Biochemist: Which surface of the target does this nanobody cover? The target is the THUMP domain of a probable tRNA sulfurtransferase from Sulfurisphaera tokodaii.

Target: KGDFSKLSKVFGIASFSPADVISFSKLQDIVDFVKNKYAEKVKGKKFAIRVRRVGKHNFTSLDAAKVIGSSLYPYSSGVDLENPEIEIHVDIRQDYAYVYDKV

Starting binder: EVQLVESGGGLVKPGGSLRLSCAASGRPLSSLVTAWFRQAPGKEREFVSAILKSGTTLYADSVKGRFTISRDNAKNSLYLQMNSLRAEDTAVYYCAAFSSSRNITSSSSVSYWGQGTLVTVSS

This is the structural model for those sequences.
């Protein structure tokens, strides 16, 4: 619990936030939530969006990553898929999603 | 605009079962994401279980396999069947509904709360 958070700071290991669980009916619902949660957090930082998707949707994981990333890009210092300063994870199921980050 | 009234709490021995009910008025529960939260003495309200508009159910890890959430749209009621109860399940249980927020595990995102019903699990 807290030991993993302190360990990550001491040893440079990335820390994980607790997941928020959100309901959605369309991709924009996820985009709006992620933008609201992370616009301030990505300020001055390089970020990456990681999407996993299970279920039947009218969008792909790539579509979701592109749209979510585009919504945050104006607030950020840009995208860095290799070494982001904040890594935002969105695990999409049929009608709910887990949203969390790794610093 | 939505009223939620819980019932079914009481005293039960460890290993026992209890069924909570939540009668709703004002709006159909099928148009809302609905959930149960609980608050133990000295703790914050914590997520227990939710049922989405689609009927998809979600559970906190601490209750998976023991609790079952369900909804009866005709009666406009939400239920929580609690089996294999433990002392740590002792809490006031709250029926909750979300109208606009999508963060369904956060108590701060709840739009409507019931009054709560006390569940005591004790020898």
């Amino acid at each position: 619990k807290g030991d993993f958070s302190k360990l990550s700071k001491v040893f440079g290991i990335a820390s994980f936030s607790p997941a928020d669980v959100i309901s959605f009916s369309k991709l924009q619902d996820i985009v709006d939530f992620v933008k609201n949660k992370y616009a301030e957090k990505v300020k001055g930082k390089k970020f990456a969006i990681r999407v996993r998707r299970v279920g039947k949707h009218n969008f792909t994981s790539l579509d979701a990553a592109k749209v979510i990333g585009s919504s945050l890009y104006p607030y950020s210092s840009g995208v860095d898929l290799e070494n982001p300063e904040i890594e935002i994870h969105v695990d999409i199921r049929q009608d709910y999603a887990y949203v969390y980050d790794k610093v | 605009e939505v009223q939620l009234v819980e019932s079914g709490g009481g005293l039960v021995k460890p290993g026992g079962s209890l069924r909570l009910s939540c009668a709703a008025s004002g709006r159909p529960l099928s148009s809302l994401v609905t959930a149960w939260f609980r608050q133990a003495p000295g703790k914050e309200r914590e997520f227990v279980s939710a049922i989405l508009k689609s009927g998809t159910t979600l559970y906190a890890d601490s209750v998976k396999g023991r609790f079952t959430i369900s909804r009866d749209n005709a009666k406009n009621s939400l239920y929580l069947q609690m089996n294999s109860l433990r002392a740590e399940d002792t809490a006031v249980y709250y029926c909750a509904a979300f109208s606009s927020s999508r963060n369904i595990t956060s108590s701060s995102s709840v739009s409507y709360w019931g009054q709560g019903t006390l569940v005591t699990v004790s020898s």

Structural biologist: Mostly beta strands and a neighboring helix, mixing acidic and hydrophobic side chains. The structures and binding effects we discuss are computed, not measured. Numbering runs sequentially along each chain, without an antibody scheme. Each mutant is built on, and compared with, the best binder so far, our template.

Biochemist: Is a mutant with leucine 52 to lysine, serine 54 to isoleucine, asparagine 103 to serine and isoleucine 104 to phenylalanine going to bind worse? The first two originals contact target Asp95, the others target Asp20 and Val21.

Structural biologist: Yes, far worse by prediction. No reliable binding arrangement emerges, and I cannot blame any single change.

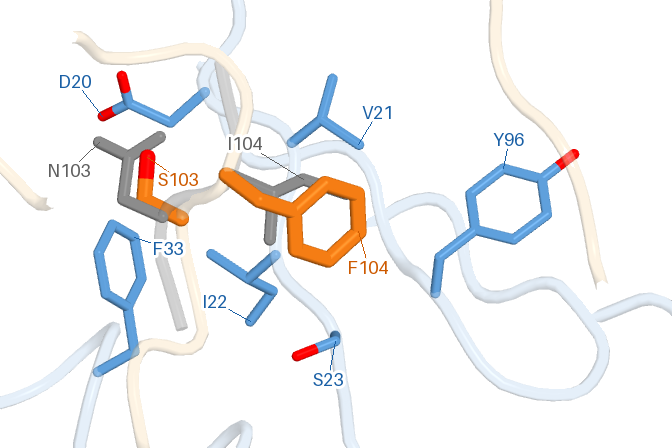
Asparagine 103 to serine and isoleucine 104 to phenylalanine are overlaid on the template, with old side chains gray, new ones orange and target residues, including Asp20 and Val21, blue. Here and below, any dashes link polar atoms that lie close in one sampled model; the text goes by what most predictions agree on, which may be fewer bonds.

Biochemist: Does serine 99 to glutamate with threonine 105 to arginine reduce binding? The serine makes no stable contact, while the threonine rests against target Val21.

Structural biologist: Yes, predicted binding falls. The binder's placement is too uncertain for contacts to explain why.

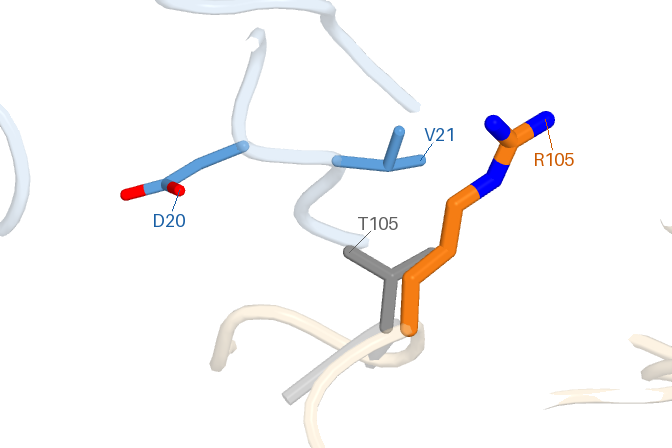
Threonine 105 to arginine appears with target Asp20 and Val21.

Biochemist: Does threonine 105 to arginine with threonine 56 to aspartate make it stick better? Binder Thr56 hydrogen-bonds to target Asp95 and touches Tyr96.

Structural biologist: No, modelled binding is worse, again without a dependable structure. The arginine is a shared suspect, but neither mutant isolates it.

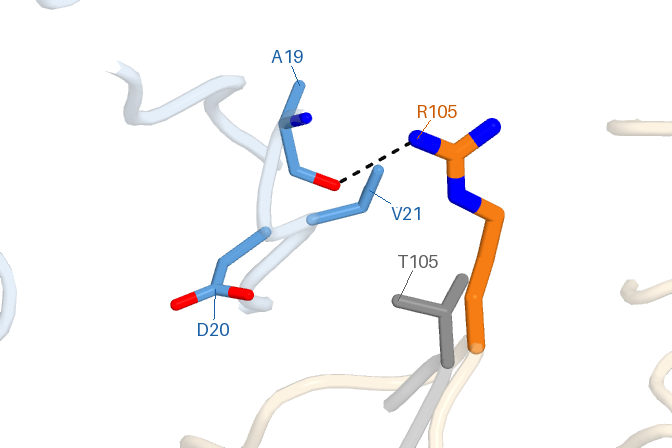
Threonine 105 to arginine appears with target Ala19, Asp20 and Val21.

Biochemist: In the CDR3 loop, binder Arg102 bonds to target Ser23's backbone and forms a salt bridge with Asp29. Will phenylalanine 98 to tyrosine, serine 101 to arginine, arginine 102 to tyrosine and asparagine 103 to serine weaken binding?

Structural biologist: Yes, the prediction is weaker. Binder Ser103 keeps the asparagine's contacts with target Asp20 and Phe33, and positions 98 and 101 remain unengaged. But binder Tyr102 only grazes the surface, so losing the arginine's bonds probably outweighs some packing gained elsewhere.

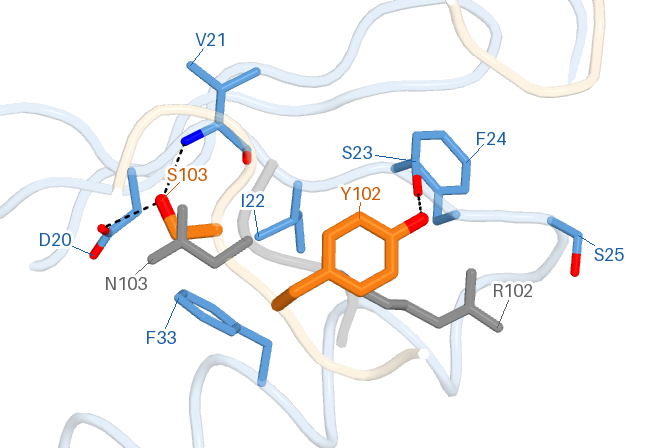
Arginine 102 to tyrosine and asparagine 103 to serine appear with target Asp20, Ser23 and Phe33.

Biochemist: Does serine 31 to threonine, outside the contacts, reduce binding when paired with threonine 105 to arginine beside target Val21?

Structural biologist: Yes, computed binding drops sharply, leaving no trustworthy complex to explain it.

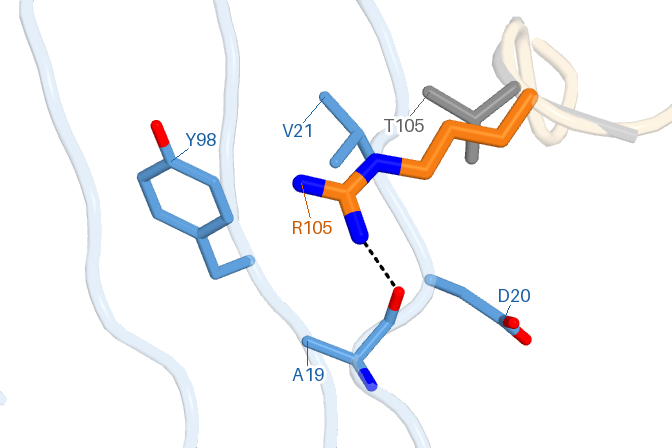
Threonine 105 to arginine appears with target Ala19, Val21 and Tyr98.

Biochemist: Do serine 54 to glycine and isoleucine 104 to aspartate improve the grip? The serine bonds to target Asp95, and the isoleucine both packs against target Val21 and pairs with its backbone.

Structural biologist: No, predicted binding is far worse, with no clear docking. Glycine removes a hydroxyl, and burying a charge against valine is probably costly.

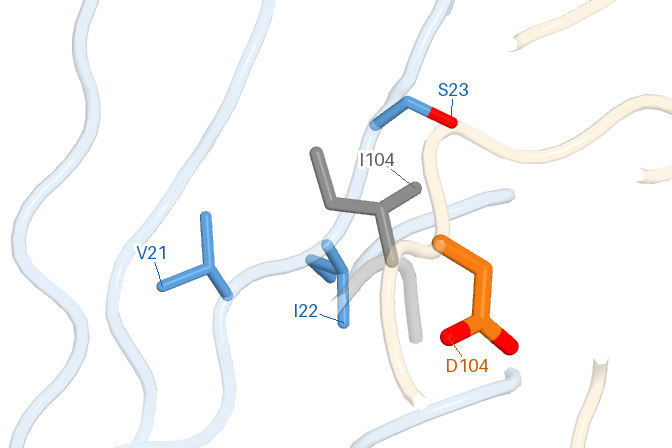
Isoleucine 104 to aspartate is overlaid on the template near target Val21, Ile22 and Ser23.

Biochemist: Will leucine 52 to lysine, serine 54 to threonine, leucine 58 to glutamine and arginine 102 to serine weaken binding? Both leucines lie against target Tyr96.

Structural biologist: Yes, greatly, in a prediction that cannot place the binder confidently. Polar replacements may suit that aromatic ring poorly, and serine cannot form the arginine's salt bridge.

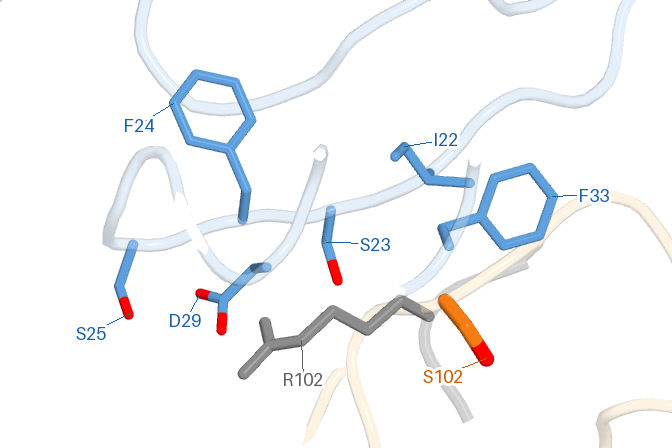
Arginine 102 to serine is overlaid on the template near target Ser23 and Asp29.

Biochemist: Do serine 54 to asparagine and isoleucine 104 to asparagine, at the contacts with target Asp95 and Val21, reduce binding?

Structural biologist: Yes, expected binding falls steeply, and the geometry is uncertain. Even a neutral polar residue may be unwelcome at binder position 104, though position 54 changes too.

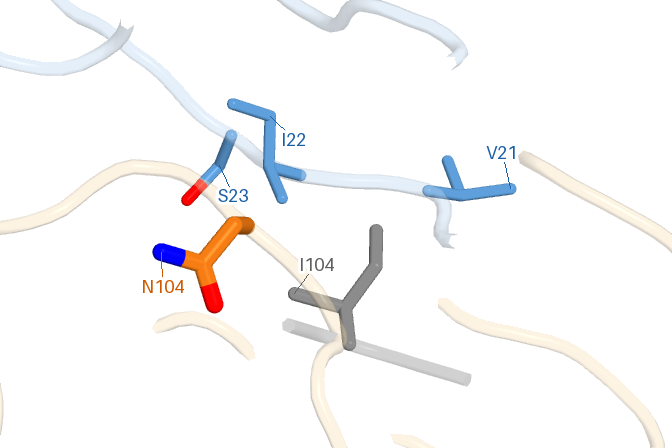
Isoleucine 104 to asparagine is overlaid on the template near target Val21 and Ser23.

Biochemist: Does it stick better with valine 33 to isoleucine, serine 54 to lysine, threonine 56 to proline and leucine 58 to lysine? The valine brushes target Ser23, and the others cover target Asp95 and Tyr96.

Structural biologist: No, modelled binding is much worse, with no settled arrangement. Lysines near an acid sound attractive, but perhaps cannot replace two hydrogen-bonding hydroxyls and a leucine's packing.

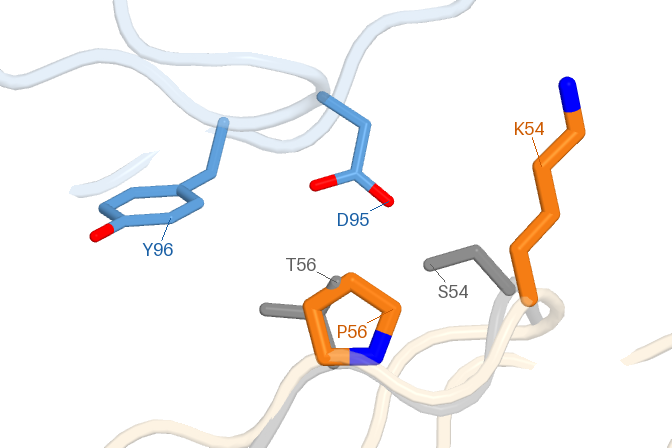
Threonine 56 to proline and serine 54 to lysine are overlaid on the template near target Asp95 and Tyr96.

Biochemist: Is binding worse with leucine 52 to histidine, arginine 102 to tyrosine, asparagine 103 to proline and threonine 105 to alanine? The three CDR3 originals line the target strand from Asp20 to Ser23.

Structural biologist: Yes, predicted to be far worse, without a credible complex. Proline may distort the backbone that pairs with this strand.

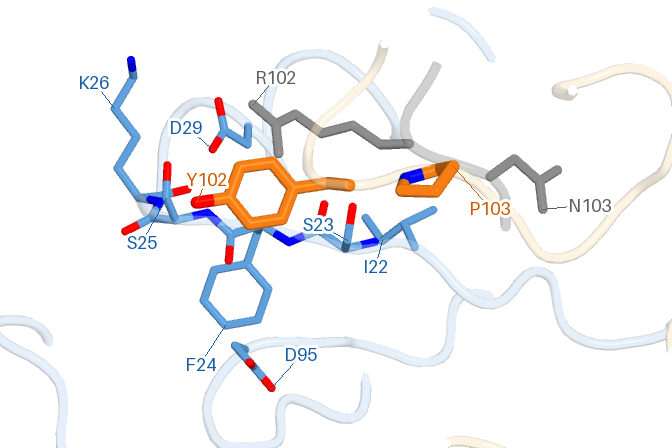
Arginine 102 to tyrosine and asparagine 103 to proline are overlaid on the template near target Ser23 and Asp29.

Biochemist: Do threonine 56 to aspartate and serine 100 to glycine reduce binding? The threonine contacts target Asp95 and Tyr96, while the serine has no steady partner.

Structural biologist: No, they increase predicted binding, and this becomes the template. The binder shifts: its Gly100 backbone bonds to target Ser23, its Ser54 backbone to target Asp95, and its Ser101 to target Asp29, which loses the arginine's salt bridge. Binder Asp56 still touches target Tyr96 but sits near the like-charged Asp95, so I suspect glycine's flexibility helps, although neither change is isolated.

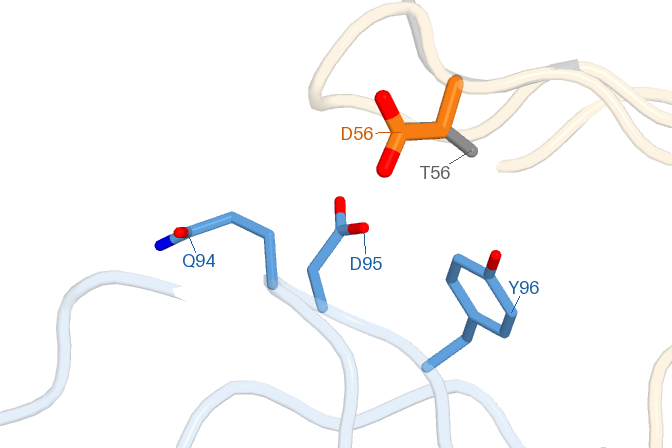
Threonine 56 to aspartate appears near target Asp95 and Tyr96, with the old binder overlaid on the new arrangement.

Biochemist: Do asparagine 103 to valine and isoleucine 104 to valine improve binding? The originals contact target Asp20 and Val21, respectively.

Structural biologist: No, computed binding worsens. Binder Val104 keeps the isoleucine's contacts, while Val103 meets target Ile22 and Phe33 but lacks the hydrogen bond to Asp20, a plausible cost.

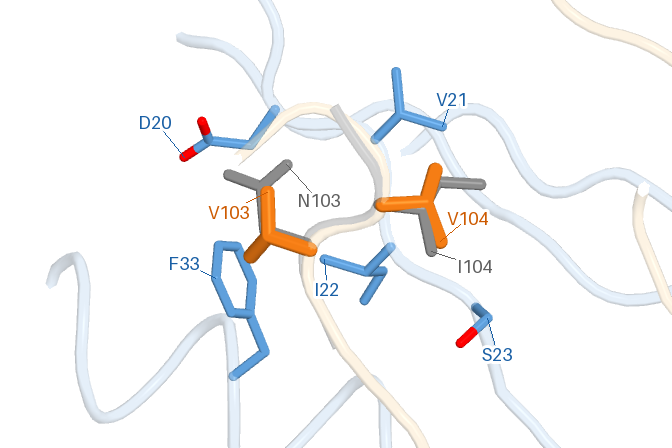
Asparagine 103 to valine and isoleucine 104 to valine appear with target Asp20, Val21 and Phe33.

Biochemist: Will leucine 58 to phenylalanine, glycine 100 to glutamine, serine 101 to glycine and asparagine 103 to serine weaken binding? The leucine now touches target Phe16 and Tyr96, and the others bond to target Ser23, Asp29 and Asp20.

Structural biologist: Yes, predicted binding weakens. The binder moves, its Phe58 reaching target Gly2 and Phe4, and its Gln100 bonding to target Ser23 and Phe24. These gains apparently fail to repay contacts lost at target Asp29, Asp95 and Tyr96.

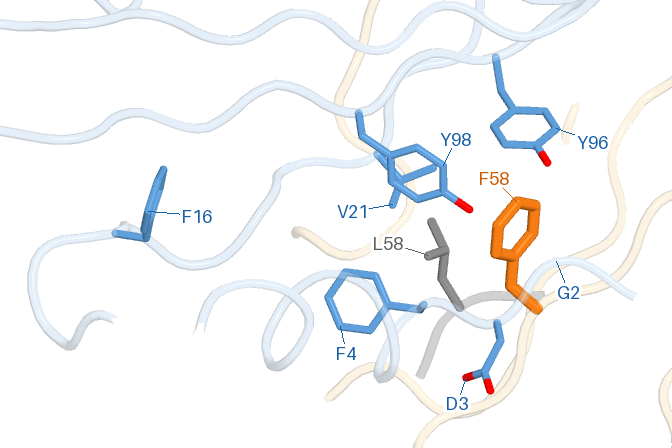
Leucine 58 to phenylalanine appears with target Gly2, Phe4, Val21 and Tyr96.

Biochemist: Do lysine 53 to arginine and aspartate 56 to methionine reduce binding? The lysine skims target Asp95, and the aspartate lies beside that acid, against Tyr96.

Structural biologist: Yes, severely in the prediction, with no reliable contacts to explain it. Removing an apparent repulsion guarantees nothing.

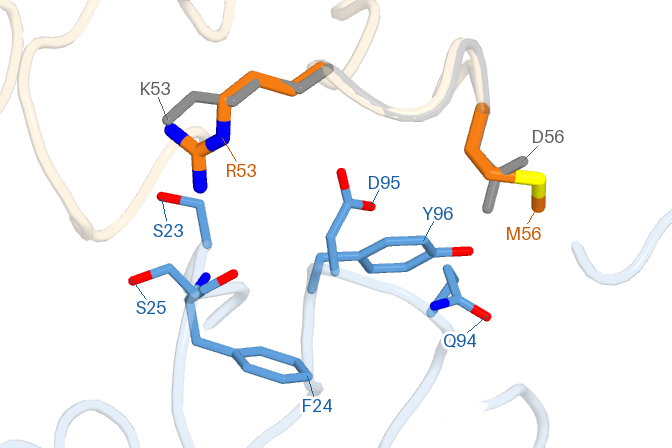
Aspartate 56 to methionine and lysine 53 to arginine are overlaid on the template near target Asp95 and Tyr96.

Biochemist: Does it stick better with just serine 101 to glycine and asparagine 103 to serine? The originals bond to target Ser23, Asp29 and Asp20.

Structural biologist: No, expected binding is far worse. Both replacements make only glancing contact, and binder Arg102 loses a backbone hydrogen bond to target Ser23. Consecutive glycines may leave the loop too floppy.

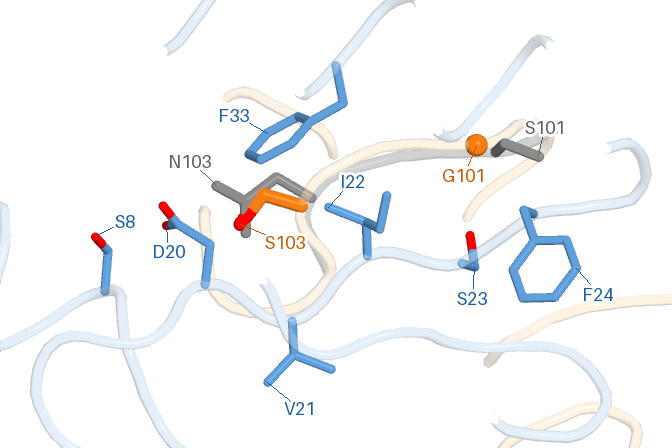
Serine 101 to glycine and asparagine 103 to serine appear near target Asp20 and Ser23, with the old binder overlaid on the new arrangement.

Biochemist: Is a mutant with leucine 32 to tyrosine and serine 101 to proline going to bind worse? The leucine has no stable contact, whereas the serine bonds to target Ser23 and Asp29.

Structural biologist: No, better by prediction, so it becomes the template. Binder Pro101 trades those hydrogen bonds for packing against target Phe24 and Asp29, and may stiffen the loop. Binder Tyr32 makes no lasting contact but could contribute indirectly.

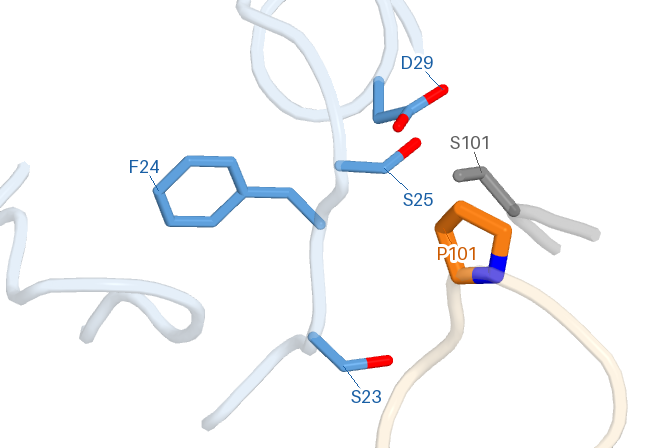
Serine 101 to proline appears with target Ser23, Phe24 and Asp29.

Biochemist: Do threonine 34 to methionine, serine 99 to glutamate, threonine 105 to arginine and serine 111 to aspartate reduce binding? Of these, only Thr105 steadily touches the target, at Val21.

Structural biologist: No, modelled binding increases, and all four enter the template. Binder Arg105 keeps target Val21 and adds a hydrogen bond to Ala19's backbone. The other three stay unengaged, and binder Pro101 loses target Phe24. The same glutamate and arginine fare poorly on the starting binder, so their effect probably depends on the altered loop or the accompanying changes.

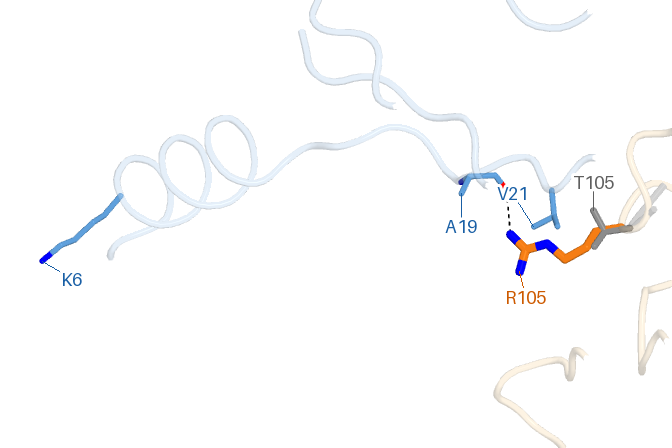
Threonine 105 to arginine appears with target Lys6, Ala19 and Val21.

Biochemist: Do aspartate 56 to threonine, arginine 102 to tyrosine, asparagine 103 to serine and arginine 105 to threonine improve binding? The originals contact target Tyr96, Ser23, Asp20 and Ala19, respectively.

Structural biologist: No, predicted binding is much worse. Binder Thr56 regains its bond to target Asp95, and binder Ser103 holds target Asp20. However, binder Tyr102 loses the backbone pairing, Thr105 lacks the bond to target Ala19, and binder Ser54 loses its backbone bond. Those losses probably dominate.

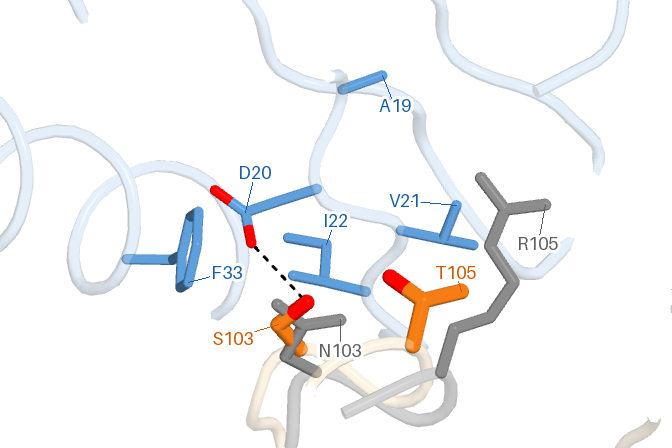
Asparagine 103 to serine and arginine 105 to threonine appear with target Ala19, Asp20 and Phe33.

Biochemist: Which design comes out best overall?

Structural biologist: The one carrying Tyr32, Met34, Asp56, Glu99, Gly100, Pro101, Arg105 and Asp111. It is predicted to bind far better than the start, with a confidently modelled interface.

Its sequence: EVQLVESGGGLVKPGGSLRLSCAASGRPLSSYVMAWFRQAPGKEREFVSAILKSGDTLYADSVKGRFTISRDNAKNSLYLQMNSLRAEDTAVYYCAAFEGPRNIRSSSSVDYWGQGTLVTVSS

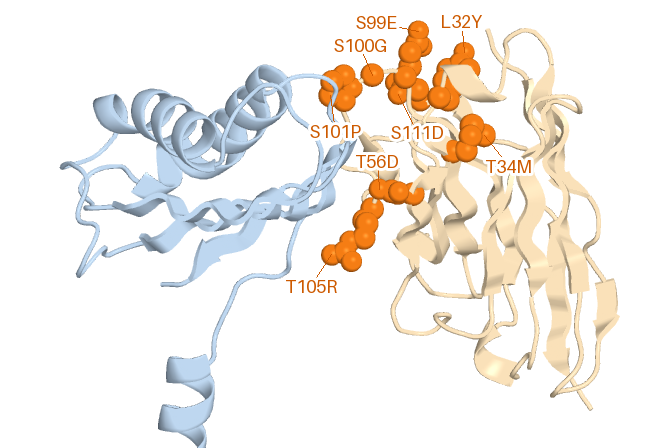
The whole final complex shows the target in pale blue, the binder in pale orange and changed side chains as orange spheres.

Biochemist: So what does this target want from a binder?

Structural biologist: The predictions favor a CDR3 that pairs its backbone with target Ser23 and Val21, through binder Arg102 and a hydrophobic Ile104. Between them, Asn103 supplies a hydrogen bond to target Asp20. Binder Gly100 and Pro101 seem to shape the loop, and in that setting Arg105 reaches target Ala19. In CDR2, they favor leucines at 52 and 58 against target Tyr96, and a small hydrogen-bonding serine at 54 for target Asp95.

They disfavor mutants with tyrosine at 102, polar residues at 104, lysines replacing those leucines, or glycines at both 100 and 101, though all that evidence comes from combined changes. Charge matching alone is a poor guide: the best predicted binder gives up a salt bridge and tolerates its Asp56 beside target Asp95, while preserving the backbone pairing.